Client: A tryptophan on one of the target's helices stands out at this site. The target is a PIG-L family deacetylase from Bacteroidota, possibly a single domain.

Target sequence: MEHEGSTGFHSMFDGRSVEVVDHVRNILRSSNEVEVLVGTDSHNHSRHTVYCTAIVLRFKKNGAQVIYRRERAPKVTDLWTRLWGEVERSLNVALLLRGTGEIPVRRIDMDLNSDARFGSHKLHAAAVGYIRSHGYEPHTKPDLLIATWAANLLCNGGVRMHEAPTPLSGTGAT

Starting 63-residue minibinder: KMKLTLTRQNKDKGYILPVELMKMLQQLLKLSKFMSKKEFKKKVKKYQKIFKKKGFELEIEED

Consultant: That is Trp149, which faces the binder's helix. Nearby, the binder's first strand pairs with the target strand around Arg160 and His162. All structures and binding outcomes here are predicted, and none is measured. Each round alters the working design, the best binder so far.

Client: What does the replacement Lys3Glu do? This loop lysine only grazes the target's Gly157 and Gly158.

Consultant: It is disfavored by the calculation. Glu3 forms a salt bridge with the target's Arg160, while the binder's Met22 loses Trp149. The contacts leave the cause unclear.

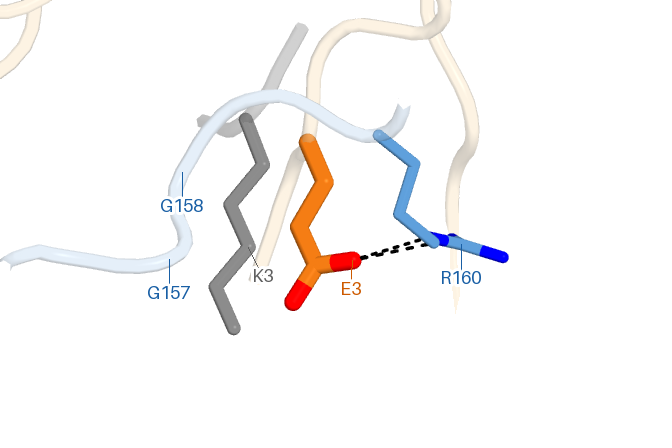
Lys3Glu, with the old side chain gray, the new one orange, and the target's Gly157, Gly158 and Arg160 blue. Each close-up shows one of several predicted models, with close polar atoms joined by dashes; the text counts only contacts that most of the models share.

Client: And Pro18Asp, in the loop before the helix? The proline brushes the target's Asn62 and Gly63.

Consultant: That underperforms in silico. Aspartate stays just as peripheral, but the binder's Met22 loses Trp149 and Ala150. Proline's rigidity may help position the helix.

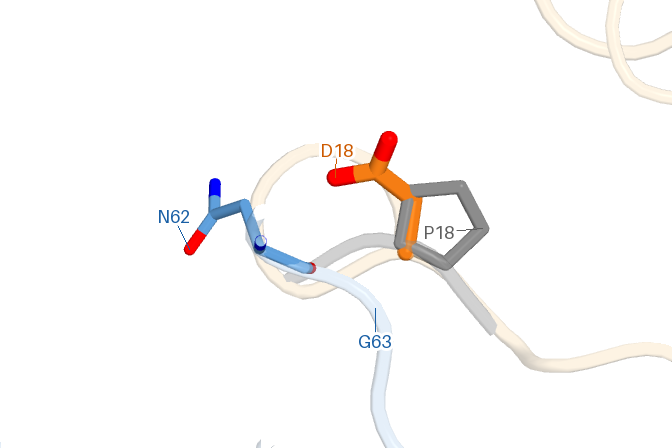
Pro18Asp beside the target's Asn62 and Gly63.

Client: What about Leu6Thr? This strand leucine rests against the target's Phe13 and Met161, and its backbone pairs with Arg160 and His162.

Consultant: The calculation strongly disfavors it, and no reliable complex emerges. A hydroxyl probably suits these nonpolar neighbors poorly.

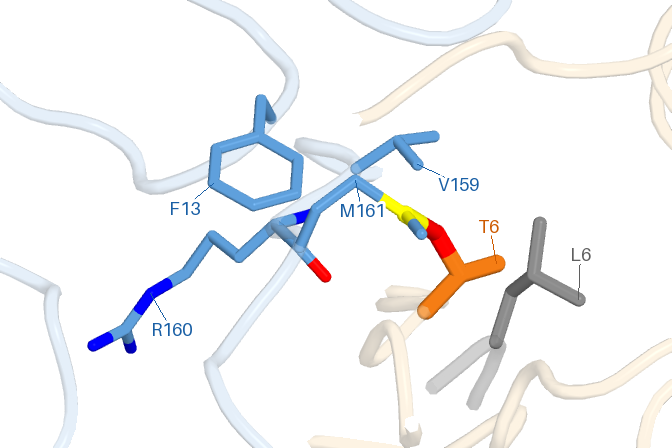
Leu6Thr with the target's Phe13, Val159, Arg160 and Met161.

Client: Suppose Leu4Ala, Gln26Lys and Leu29Glu come together. Strand residue Leu4 touches the target's Val159. In the helix, Gln26 hydrogen-bonds to Trp149's backbone and Asn152, and Leu29 meets Gly158 and Val159.

Consultant: They underperform badly in silico, leaving the binder's placement uncertain. Shrinking one leucine and charging the other may strip the nonpolar cover from Val159, but no single replacement can be blamed.

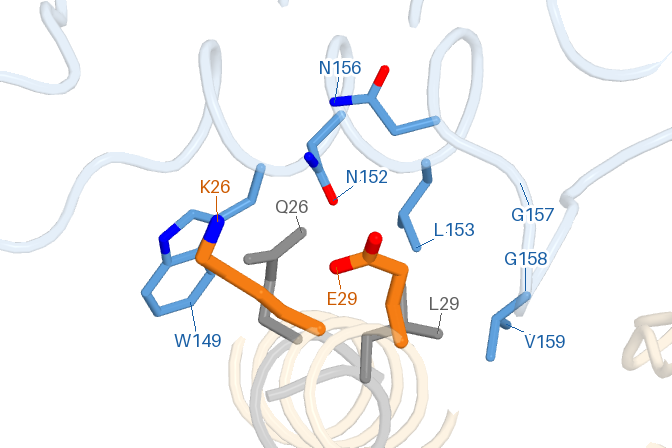
Gln26Lys and Leu29Glu near the target's Trp149, Asn152, Gly158 and Val159.

Client: How does Lys23Glu fare? That helix lysine lies against the target's Trp149.

Consultant: The prediction is essentially unchanged, so the lysine stays. Glutamate touches Trp149 too, suggesting that the side chain's carbon stretch matters more than its charge.

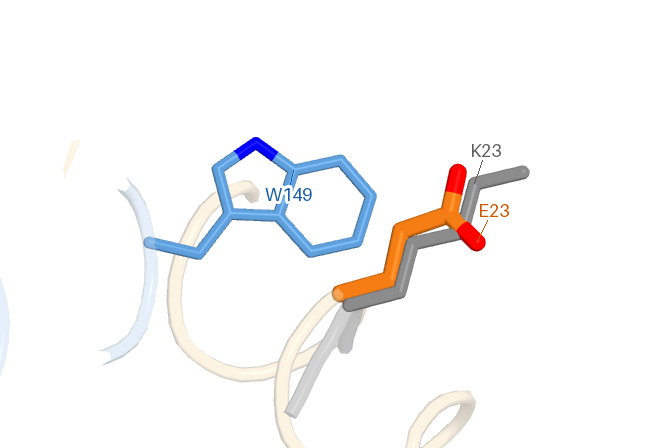
Lys23Glu next to the target's Trp149.

Client: And the same swap in a loop, Lys11Glu? The lysine contacts the target's Glu163 and hydrogen-bonds to Thr166.

Consultant: This one is disfavored by the calculation. Glu11 sits close to Glu163, so repulsion is a likely reason, and the bond to Thr166 disappears.

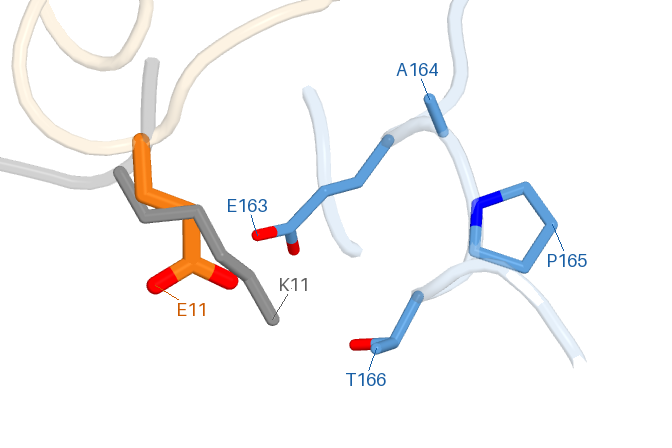
Lys11Glu with the target's Glu163 and Thr166.

Client: What of Leu4Lys, Ile16Glu and Val19Ile? Leu4 covers the target's Val159, loop residue Ile16 touches Phe59 and Gly63 through Gln65, and helix residue Val19 meets Asn62 and Ile146.

Consultant: In silico the set underperforms by a wide margin, with no dependable docking. Putting charges at two nonpolar contacts is plausibly costly, though their effects cannot be separated from that of Val19Ile.

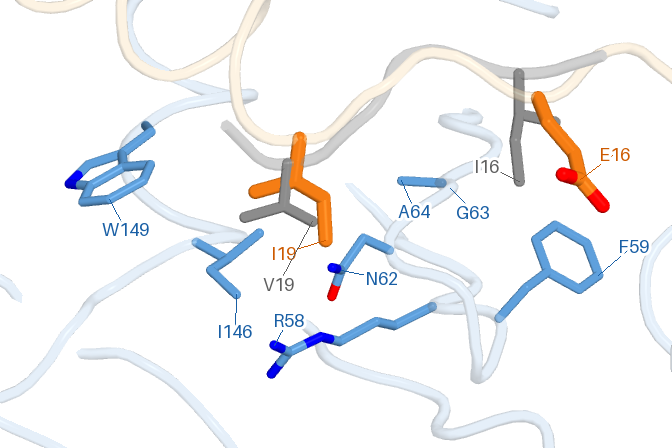
Val19Ile and Ile16Glu near the target's Phe59, Asn62, Gly63 and Ile146.

Client: Take Leu6Ile, Ile16Val and Phe56Met. Leu6 and Phe56, on separate binder strands, both touch the target's Phe13, and Ile16 lies by Phe59.

Consultant: The calculation disfavors the combination. Ile6 trades Phe13 for Val159, Val16 keeps Phe59 and Gly63 but loses Ala64 and Gln65, and Met56 still reaches Phe13. All remain nonpolar, so shape may be the problem.

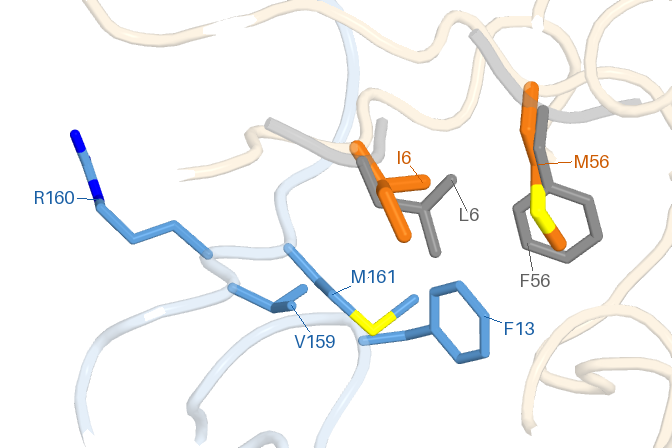
Leu6Ile and Phe56Met with the target's Phe13, Val159 and Met161.

Client: How about Ile16His, Leu17Ala and Phe56Val? Ile16 meets the target's Phe59, its loop neighbor Leu17 touches Met12 and Phe13, and Phe56 also contacts Phe13.

Consultant: These are heavily disfavored by the calculation, which finds no trustworthy arrangement. Two smaller side chains probably leave Phe13 poorly covered, and histidine adds polarity beside Phe59. Their separate shares are unknown.

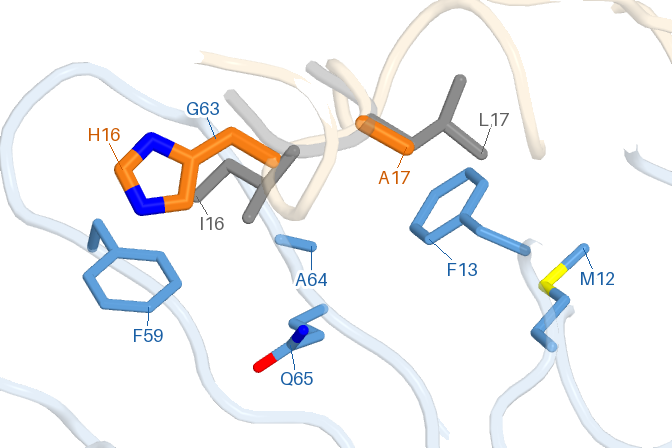
Ile16His and Leu17Ala near the target's Met12, Phe13 and Phe59.

Client: And Gln26Val alone? The glutamine leans on the target's Trp149 and Asn152, hydrogen-bonding to both.

Consultant: It outperforms in silico and enters the working design. Val26 gives up those bonds and nestles against Trp149 and Leu153. A compact nonpolar group seems to suit this helix face better than an amide.

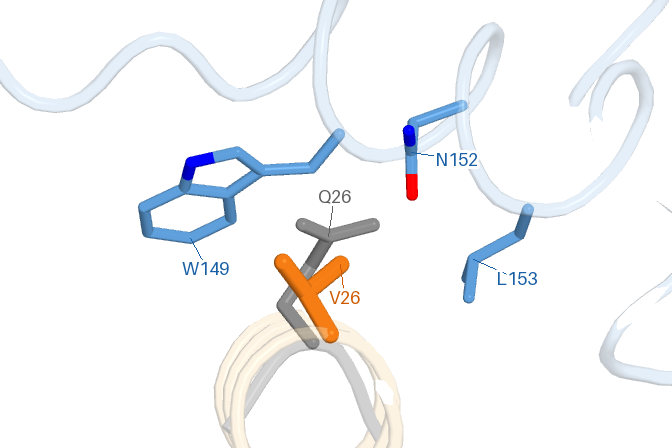
Gln26Val with the target's Trp149, Asn152 and Leu153.

Client: From there, what do Lys3Glu, Gln9Met and Lys11His do in the loops? Lys3 now sits near the target's like-charged Arg160, Gln9 skims Ala164, and Lys11 touches Glu163.

Consultant: The calculation finds little difference, so none is kept. Glu3 pairs with Arg160, Met9 meets Ala164, and His11 hydrogen-bonds to Glu163 and the backbone of Ala164 and Pro165. The binder's Glu61 loses its own salt bridge with Arg160, which may offset the gains.

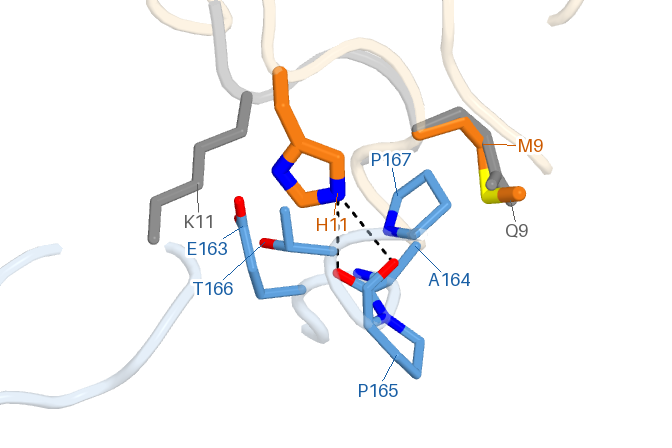
Lys11His and Gln9Met near the target's Glu163, Ala164, Pro165 and Thr166.

Client: What about Leu6Ile with Gly14Glu and Tyr15Trp? Leu6 touches the target's Phe13 and Met161. In the loop, Gly14 has no steady partner and Tyr15 rests on Gln65.

Consultant: Together they underperform in silico. Ile6 again shifts from Phe13 to Val159, which the binder's Leu4 stops touching. Trp15 reaches Phe13 and Gln65, while Glu14 hardly engages. Isoleucine may crowd the strand, but it never appears alone.

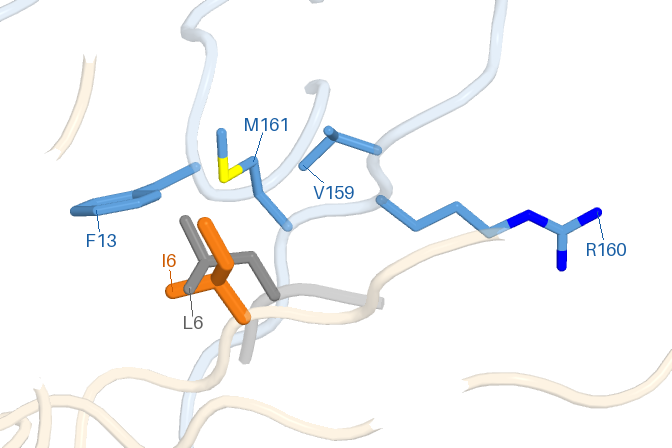
Leu6Ile with the target's Phe13, Val159, Arg160 and Met161.

Client: And Ile16Met? Here the isoleucine contacts the target's Phe59 and Gly63.

Consultant: Methionine is favored by the calculation and carried forward. It touches Phe59 and adds no new partner, so the contacts don't explain the gain. Its flexible chain may fit the ring better.

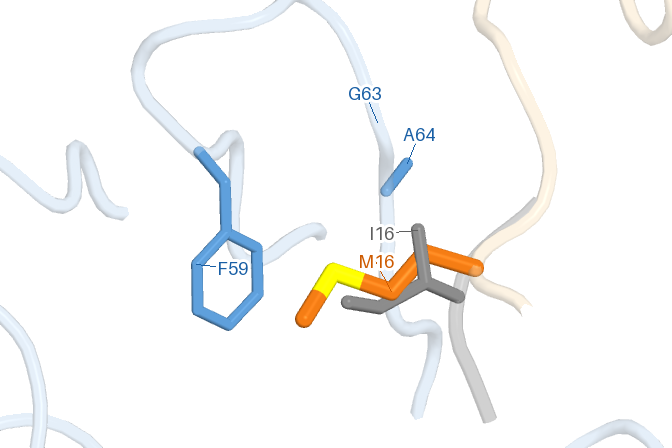
Ile16Met with the target's Phe59, Gly63 and Ala64.

Client: Consider Tyr15Gly, Leu17Ile and Lys23Arg. Tyr15 now lacks a lasting contact, Leu17 meets the target's Met12 and Phe13, and Lys23 lies on Trp149.

Consultant: The trio outperforms in silico, and all three join the working design. Ile17 keeps Phe13 and a backbone bond to Ala64 but loses Met12, Arg23 stays on Trp149, and Gly15 makes only faint contact. The binder's Gly14 gains a backbone hydrogen bond to Gln65, and its Met22 trades Trp149 for Val66. A more flexible loop may settle better, though the credit cannot be divided.

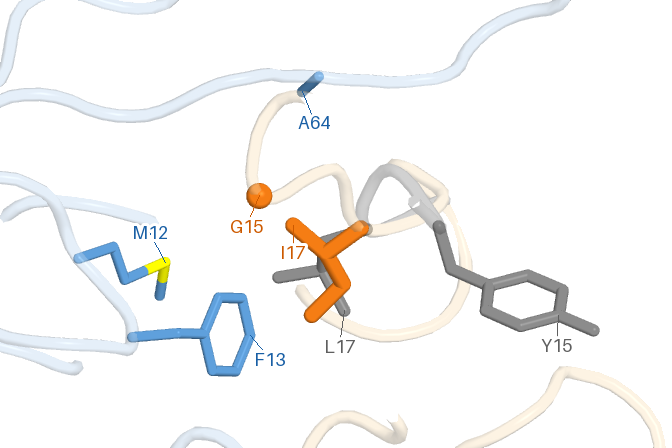
Leu17Ile and Tyr15Gly near the target's Met12, Phe13 and Ala64.

Client: What does Leu6Val do? The leucine still sits against the target's Phe13 and Met161.

Consultant: It comes out about level in silico, and leucine stays. Val6 loses Phe13 but keeps Met161 and the backbone pairing. Valine is shaped much like threonine, so although the surrounding design differs, the earlier loss probably reflects polarity more than size.

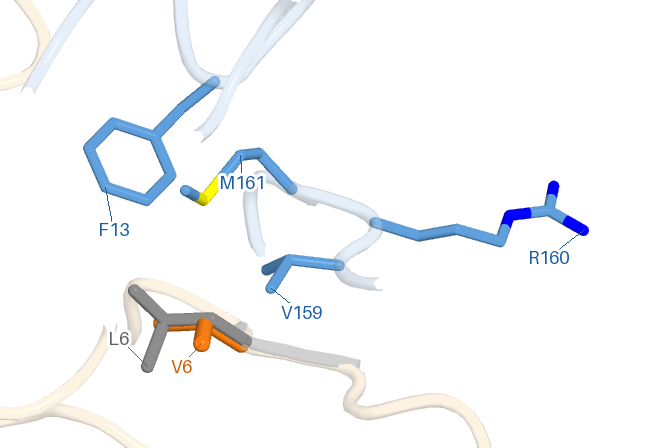
Leu6Val with the target's Phe13, Val159, Arg160 and Met161.

Client: And Thr7Glu, Arg8Glu and Arg23Ile? On the strand, Thr7 touches the target's His162 and Ala164. Arg8 bonds to their backbones, contacts Phe13 and forms a salt bridge with Glu163. Arg23 rests on Trp149.

Consultant: The calculation disfavors them sharply. Glu7 only skirts Glu163, and Glu8 keeps Phe13 but loses the salt bridge and backbone bonds. Ile23 touches Leu144 and Trp149. Two acids near Glu163 probably disrupt the strand pairing, though neither is isolated.

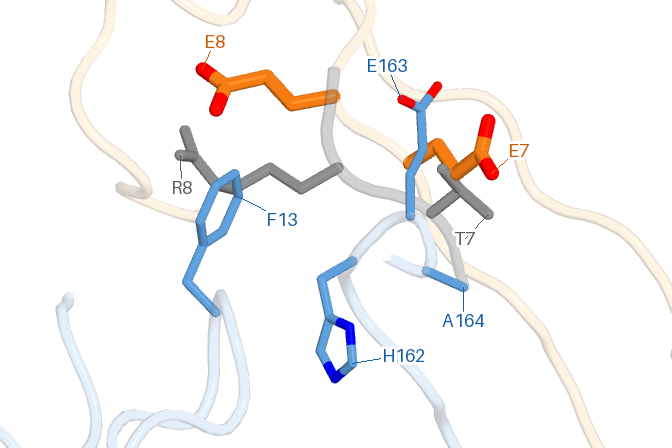
Arg8Glu and Thr7Glu near the target's Phe13, His162, Glu163 and Ala164.

Client: Which design is best overall?

Consultant: The one carrying Tyr15Gly, Ile16Met, Leu17Ile, Lys23Arg and Gln26Val. It far outperforms the start in silico, with a confidently predicted interface.

Final sequence: KMKLTLTRQNKDKGGMIPVELMRMLVQLLKLSKFMSKKEFKKKVKKYQKIFKKKGFELEIEED

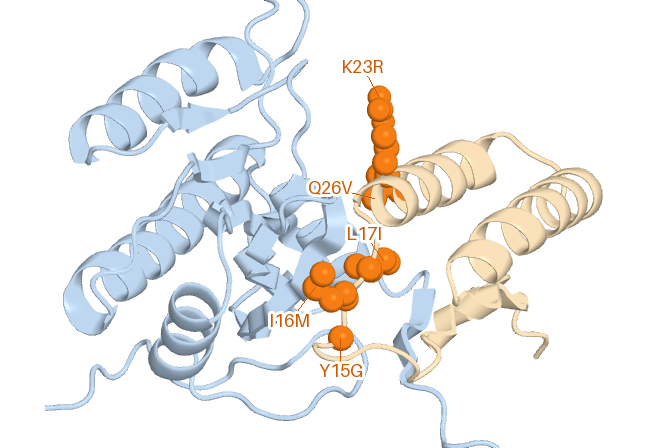
The final complex, with the target pale blue, the binder pale orange, and side chains that differ from the start as orange spheres.

Client: So what does this target want from a binder?

Consultant: The predictions favor a strand whose residues 4, 6 and 8 pair with the target's backbone from Gly158 to Ala164. They favor leucine or valine at binder position 6, and keep Arg8 by the target's Glu163 and Glu61 by its Arg160.

They also favor nonpolar cover: the binder's Met16 on Phe59, Ile17 and Phe56 on Phe13, Leu4 and Leu29 on Val159, and Val19, Met22, Leu25 and Val26 across the patch around Trp149 and Leu153. Binder position 23 accepts either charge.

They argue against threonine at 6, aspartate in place of Pro18, and acids near the target's Glu163. Shrinking or charging the nonpolar contacts also looks risky, though that evidence comes from grouped replacements. Extra salt bridges or hydrogen bonds alone do not guarantee better predicted binding.